The target is an LTD domain-containing protein from Acidocella.

Target sequence: MRIILRSVFLAASLLSGPGLTWAAIGVNADHGAVWQTTKIGETTQGFLEIHNNGTASDVLTGWDCPVAGATTLVDGAGKALTSLTIQPGQSVTLSANGPHLVLQSTHFTVDYGSLVPCSLTFRDAGDVGVYLNAVPAP

Starting nanobody, with both chains numbered sequentially: QVQLQESGGGLVQAGGSLRLSCAASGNTFSTSAMGWYRQAPGKEREFVAAIFTSGNTMYADSVKGRFTISRDNAKNTVYLQMNSLKPEDTAVYYCASFKYGYWGQGTQVTVSS

Here is the predicted structure of the unmutated complex.
């Protein structure tokens, strides 16, 4: 068994008070992709993975991909979502047949091979950046 | 219409610092996320940093902890503070206005070893 006990020696977490639990906040996002576009103003879809490596749930509450005039989160049926809960230890995949981002009315063409910056806002982790790699649509 | 003009590039020794500026002309700077990209000879243009209208920032992994993006909406200017420069930071640096799809003309940064 790996002991993450480097913890501590990690006595550091004891600085502010003995009642504080060992909740770790560790949300990140990666594996970003977006379907390329060829015309300014097109709508496209964005995908990524969210990983909650912490010990408590967190909630995705905001999303902003500035290349888009508007960014929305939808479920697999295309219905707008207002949030997405990520359980401790959970990884959630945003994919074309599940929850995903819709980038509406893009201000640039999303050229093949380009990186599209997006900011995700989590209730507890705050703002988390992710790059979407532009790829051909299937 | 927005025009973007980068400045502040030049030749610097490894370990040194530069501050790039990008002055935007036009009446809508404060409503656009801004960013910096760079392109080295023979390479594809790569993302460096972005600053959102909320003030949130985002950095490429290769520059985290060394580069800082900031904006001054009163001056319609975005900055890139580049510290601990390395030869691999050598590139033409481009400012971008995401909302309007504009690039600047670029400013050369050359880091000698």
């Amino acid at each position: 068994m790996r002991i993450i006990l480097r913890s501590v020696f990690l006595a550091a977490s004891l600085l502010s008070g003995p009642g504080l639990t060992w909740a770790a906040i560790g949300v990140n996002a990666d594996h970003g992709a977006v379907w390329q576009t060829t015309k300014i103003g097109e709508t496209t879809q964005g995908f990524l993975e969210i990983h909650n490596n912490g010990t408590a749930s967190d909630v995705l509450t905001g999303w902003d991909c500035p290349v888009a005039g508007a960014t929305t989160l939808v479920d697999g049926a295309g219905k707008a979502l207002t949030s997405l809960t990520i359980q401790p230890g959970q990884s959630v995949t945003l994919s074309a047949n599940g929850p995903h981002l819709v980038l509406q009315s893009t201000h640039f063409t999303v050229d093949y091979g380009s990186l599209v910056p997006c900011s995700l806002t989590f209730r507890d982790a705050g703002d988390v950046g992710v790059y979407l790699n532009a790829v051909p649509a299937p | 219409q927005v025009q973007l003009q980068e400045s502040g590039g030049g030749l610097v020794q490894a370990g040194g610092s530069l501050r790039l500026s990008c002055a935007a002309s036009g009446n809508t700077f404060s409503t656009s996320a801004m960013g910096w990209y760079r392109q080295a000879p023979g390479k594809e243009r790569e993302f460096v940093a972005a600053i959102f209208t909320s003030g949130n920032t985002m950095y490429a992994d290769s520059v985290k902890g060394r580069f800082t993006i900031s904006r001054d909406n009163a001056k319609n200017t975005v900055y890139l503070q580049m510290n601990s420069l390395k030869p691999e930071d050598t590139a033409v640096y481009y400012c971008a206005s995401f909302k309007y799809g504009y690039w600047g003309q670029g400013t050369q940064v050359t880091v000698s070893s």

All structures and binding outcomes here are computed predictions, not measurements.

## Trial 1: positions 56 and 58

With arginine in place of Asn56 and phenylalanine in place of Met58, both in the binder's CDR2, the predicted interaction keeps about the strength of the reference, which is the starting nanobody. Neither design docks reliably, so there are no contacts to compare, and the reference stays.

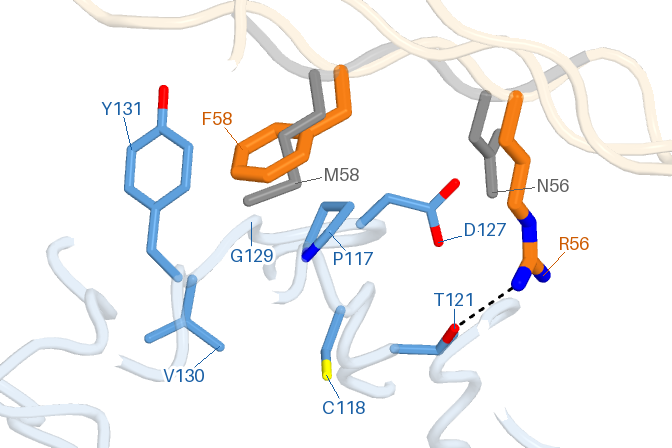
Arg56 and Phe58 near target Pro117, Asp127 and Tyr131, with old side chains gray, new ones orange and target residues blue. The close-ups each come from a single predicted structure, whose polar contacts are dashed; a bond that most other predictions lack is treated as absent in the text.

## Trial 2: position 58

Isoleucine in place of Met58 likely makes the binder neither tighter nor looser. The side chain becomes branched and stays hydrophobic, but the binding mode remains uncertain and the mutation is not kept.

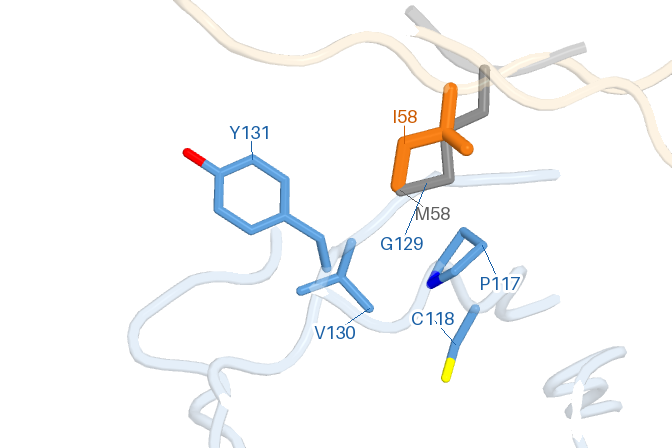
Isoleucine in place of Met58, with target Pro117, Gly129 and Tyr131.

## Trial 3: positions 33 and 100

Leucine in place of Ala33 in CDR1, plus phenylalanine in place of Tyr100 in CDR3, is predicted to be unfavorable for binding. One adds bulk and the other removes a hydroxyl. Without a dependable pose, neither can be singled out.

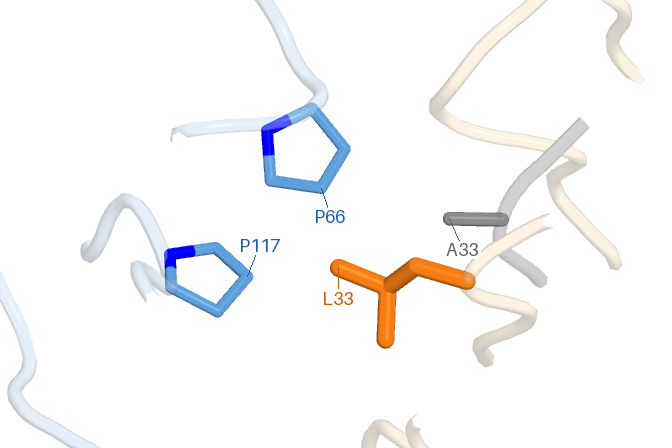
Leucine in place of Ala33, with target Pro66 and Pro117.

## Trial 4: position 58

With glutamine in place of Met58, the binder is expected to grip the target less tightly. Glutamine is similar in length but polar, although the docking is too uncertain to say whether that matters.

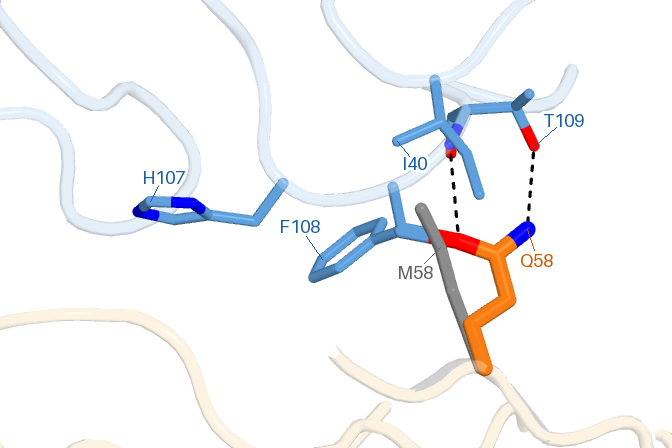
Glutamine in place of Met58, with target His107 and Phe108 and the old binder overlaid on the new pose.

## Trial 5: position 58

For phenylalanine in place of Met58 alone, the computed verdict is unfavorable. Trial 1 had the same ring and came out level, so Arg56 may have offset a cost there. No trustworthy contacts support that reading.

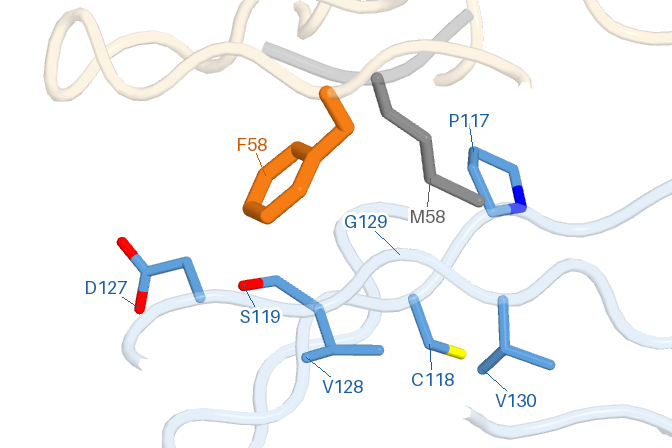
Phenylalanine in place of Met58, with target Pro117, Gly129 and Val130.

## Trial 6: position 52

Isoleucine in place of Phe52, in CDR2, seems to diminish predicted affinity. A broad aromatic face gives way to a smaller branched group, but the model cannot place either binder well enough to show what is lost.

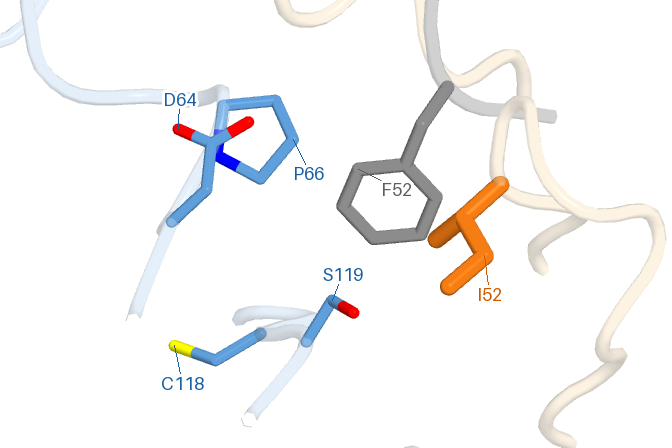
Isoleucine in place of Phe52, with target Pro66, Cys118 and Ser119.

## Trial 7: positions 52 and 100

With histidine in place of Phe52 and arginine in place of Tyr100, the modelled interaction loses strength against the reference. Both sites become more polar. The pose is still unresolved, and the two effects cannot be separated.

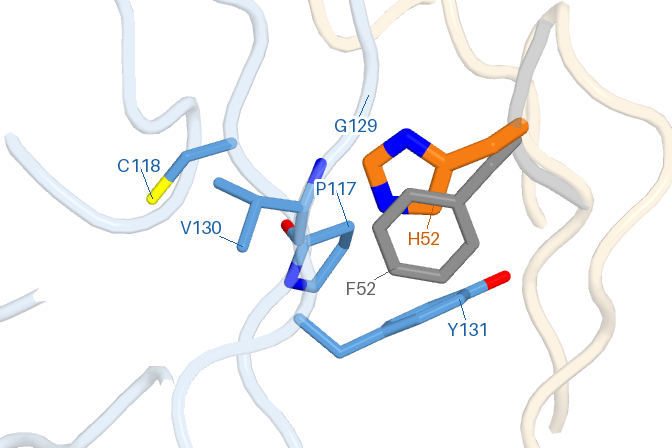
Histidine in place of Phe52, with target Pro117 and Tyr131 and the old binder overlaid on the new pose.

## Trial 8: positions 52 and 59

Isoleucine in place of Phe52 with glutamine in place of Tyr59 is predicted to make a looser binder. CDR2 gives up two aromatic rings, and the docking stays unclear. Ile52 already fared worse alone, and Gln59 does not rescue it. The starting nanobody remains the reference.

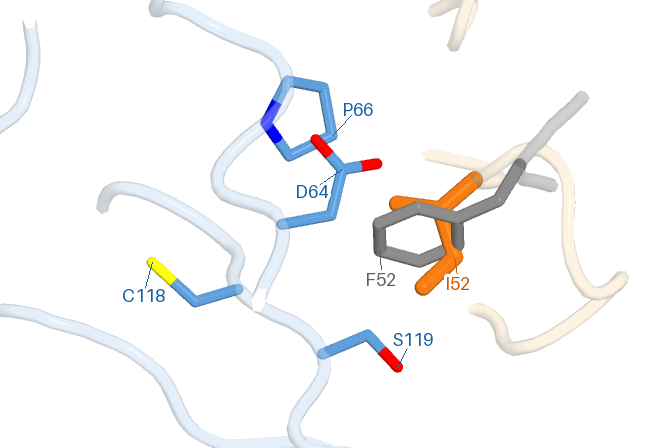
Isoleucine in place of Phe52, with target Asp64, Pro66 and Ser119.

## Trial 9: position 56

Histidine in place of Asn56 is computed to be favorable for binding. The nanobody now takes a credible pose, with His56 lying against target Asp127. The ring offers more packing surface than asparagine's amide, which may help anchor CDR2. This variant becomes the reference.

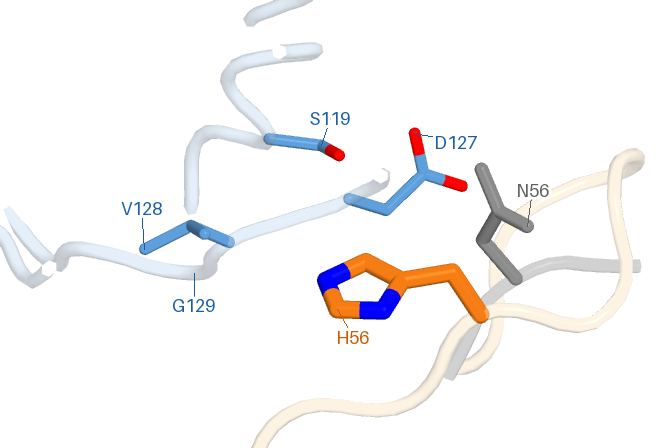
Histidine in place of Asn56, with target Ser119, Asp127 and Val128.

## Trial 10: position 98

With tyrosine in place of Phe98, in CDR3, the binder is predicted to grip the target far more tightly. Both rings rest on target Pro66 and Phe108, nonpolar loop residues that suit an aromatic partner. Elsewhere, binder His56 gains a hydrogen bond to target Ser119.

The added hydroxyl has no evident hydrogen-bond partner, so the local contacts do not explain the size of the gain. It may subtly reseat the binder. Tyr98 joins the reference.

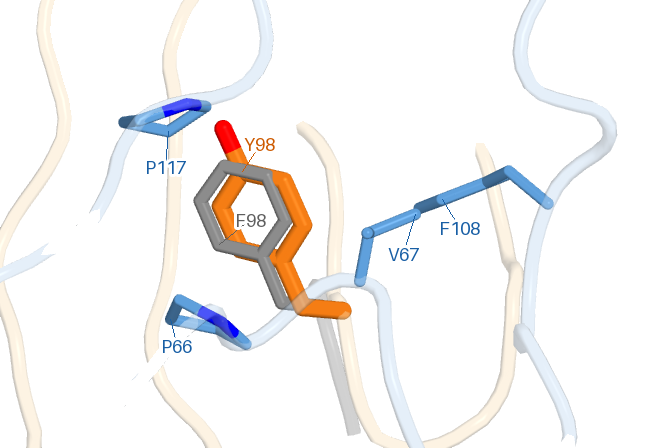
Tyrosine in place of Phe98, with target Pro66, Val67 and Phe108.

## Trial 11: position 98

For aspartate in place of Tyr98, the modelled verdict is strongly unfavorable. Tyrosine covers target Pro66 and Phe108, whereas this variant has no reliable pose. A short, charged side chain probably cannot cover that patch and would be costly to bury there.

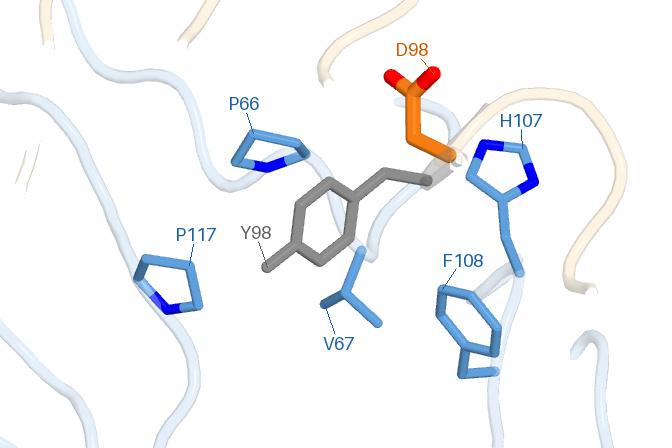
Aspartate in place of Tyr98, overlaid on the earlier pose, with target Pro66 and Phe108.

## Trial 12: positions 33 and 56

Leucine in place of Ala33, together with leucine in place of His56, seems to diminish predicted affinity sharply. Ala33 touches only target Pro66, while Leu33 also reaches Pro117. Leu56 still meets target Asp127 but lacks histidine's contact with Val128 and its hydrogen bond to Ser119.

In the binder's framework, Tyr37 gains a hydrogen bond to the backbone of target Leu115, and Phe47 settles against that residue. These additions do not compensate. Crowding at 33 or the lost contacts at 56 could be responsible, and this pair cannot tell us which.

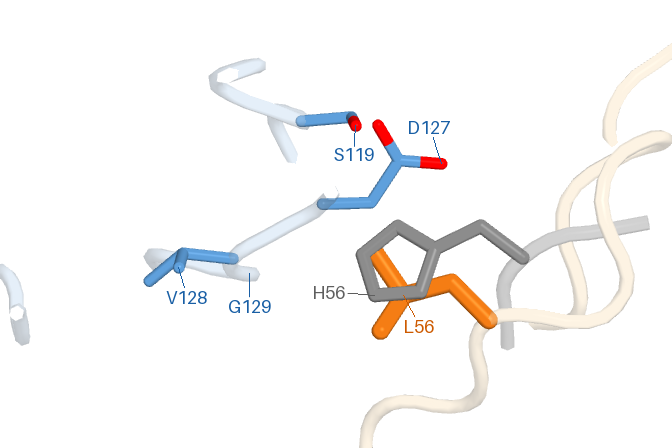
Leucine in place of His56, with target Ser119, Asp127 and Val128.

## Trial 13: position 33

With valine in place of Ala33, the computed interaction loses a great deal of strength. Alanine's methyl sits against target Pro66, and the valine variant no longer docks convincingly. There appears to be little spare room here, which also fits the poor results of both Leu33 variants.

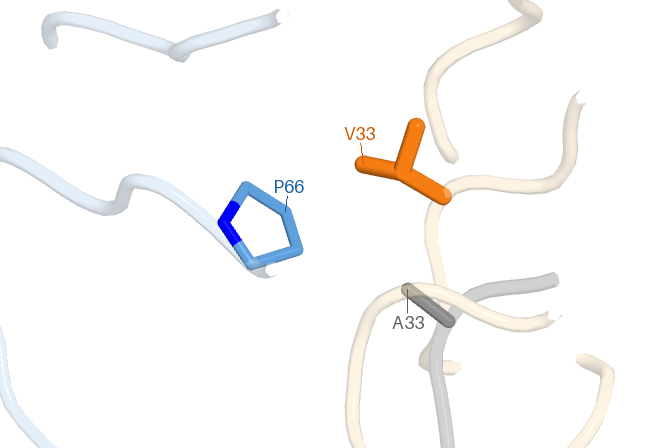
Valine in place of Ala33, with target Pro66.

## Trial 14: positions 52 and 98

Arginine in place of Phe52 with phenylalanine in place of Tyr98 is expected to make a far looser binder. In the reference, Phe52 spans target Pro66, Pro117, Cys118 and Ser119, and Tyr98 covers Pro66 and Phe108. The variant has no dependable pose.

Returning to Phe98 undoes the gain from trial 10, but the trial 9 design still docks with it. That points to Arg52 for the lost pose, presumably because its charge suits this largely nonpolar surface poorly.

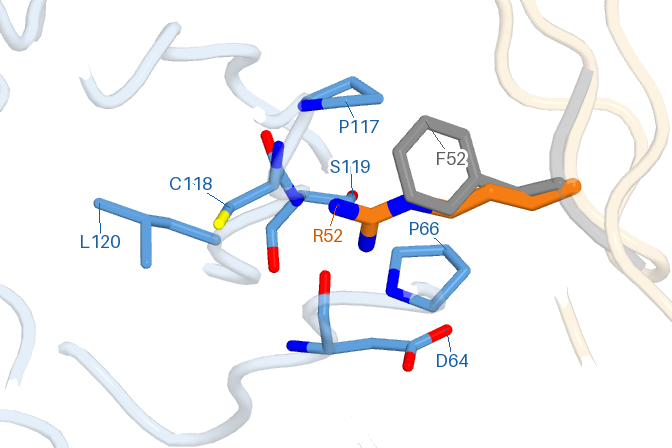
Arginine in place of Phe52, overlaid on the earlier pose, with target Pro66, Pro117 and Ser119.

## Trial 15: position 98

Arginine in place of Tyr98 is predicted to be very unfavorable for binding. The ring on target Pro66 and Phe108 is gone, and the docking becomes uncertain. Since both charges fare badly, the site seems to want an uncharged aromatic. The trial 10 design remains the reference.

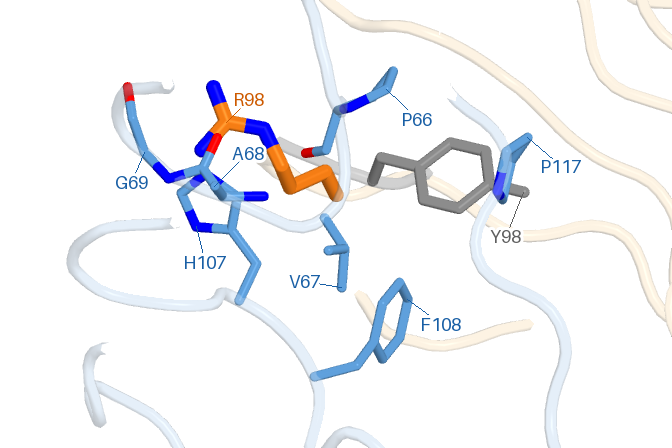
Arginine in place of Tyr98, overlaid on the earlier pose, with target Pro66, His107 and Phe108.

## Trial 16: positions 58 and 97

With isoleucine in place of Met58 and methionine in place of Ser97, the binder is modelled to grip the target more tightly. Ile58 keeps methionine's contacts with target strand residues Gly129, Val130 and Tyr131 but leaves Pro117. In CDR3, Met97 only grazes target Phe108, as serine does.

Binder His56 trades its hydrogen bond to target Ser119 for one to the backbone of Gly129, which it also packs against, and binder Phe47 gains contact with target Leu115. This suggests a small shift in seating. Ile58 was neutral in trial 2, but in a design with no settled pose, so neither mutation can take the credit. Both are carried forward.

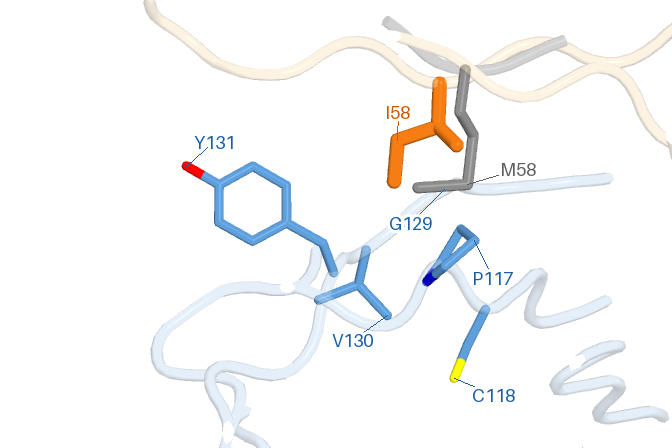
Isoleucine in place of Met58, with target Pro117, Gly129, Val130 and Tyr131.

## Trial 17: positions 56 and 100

For leucine in place of His56 and glycine in place of Tyr100, the predicted verdict is strongly favorable. Leu56 gives up the backbone hydrogen bond to target Gly129, keeps the packing on Asp127, Val128 and Gly129, and adds Ser119. Position 100 only brushes target His107 before and after.

Binder Ala96 now meets target Phe108, while binder Ile58 loses target Val130 and binder Tyr98 loses a contact with target Pro117. Leucine may fit the strand surface better, or glycine may let CDR3 settle, but the two are not separated. Leu56's success here casts more suspicion on Leu33 in trial 12, although the backgrounds differ. Both mutations are kept.

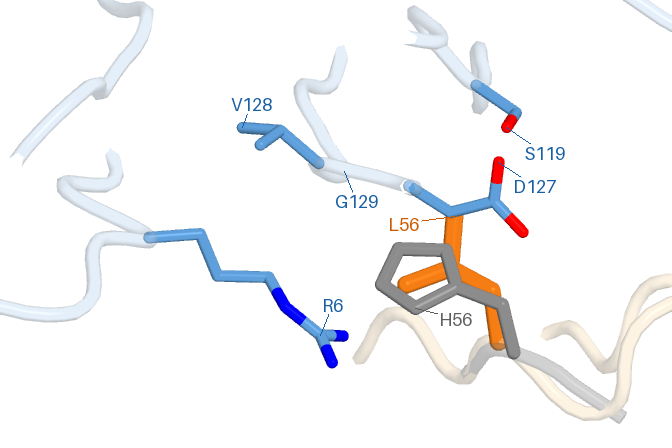
Leucine in place of His56, with target Ser119, Asp127, Val128 and Gly129.

## What the target wants

The best design overall comes from trial 17. It carries Leu56, Ile58, Met97, Tyr98 and Gly100, has a confidently modelled interface, and is predicted to bind far better than the start.

Final sequence: QVQLQESGGGLVQAGGSLRLSCAASGNTFSTSAMGWYRQAPGKEREFVAAIFTSGLTIYADSVKGRFTISRDNAKNTVYLQMNSLKPEDTAVYYCAMYKGGYWGQGTQVTVSS

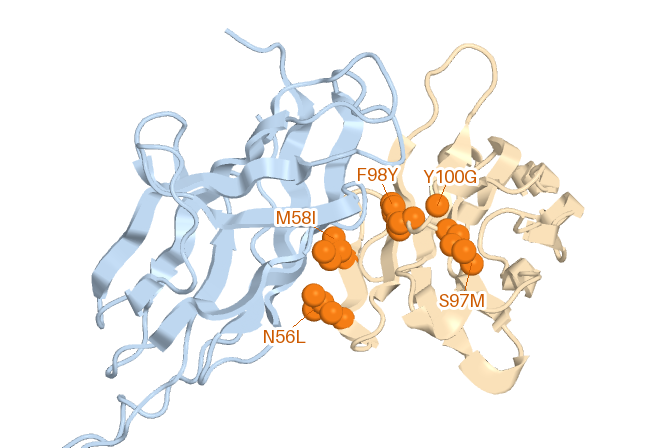
The final complex, with the target pale blue, the binder pale orange and the changed side chains as orange spheres.

The predictions favor mostly nonpolar packing over two neighboring patches. On the target's loops, they favor an aromatic at binder position 98, preferably tyrosine, covering Pro66, Val67 and Phe108. Binder Ala96 and Trp103 also meet Phe108, and a small Ala33 fits against Pro66.

On the strands, binder Phe52 bridges from Pro66 to Pro117, Cys118 and Ser119. Aliphatic Leu56 lies on Ser119 and Asp127 through Gly129, and Ile58 on Pro117, Cys118, Gly129 and Tyr131. Binder Phe47 and Ala50 add packing around Pro117, and binder Asp61 hydrogen-bonds to Tyr131, though these three were never varied.

The predictions favor keeping the ring at 52, and they do not require a hydrogen bond at 56 or a side chain at 100. They argue against added bulk at 33 and charge at 52 or 98.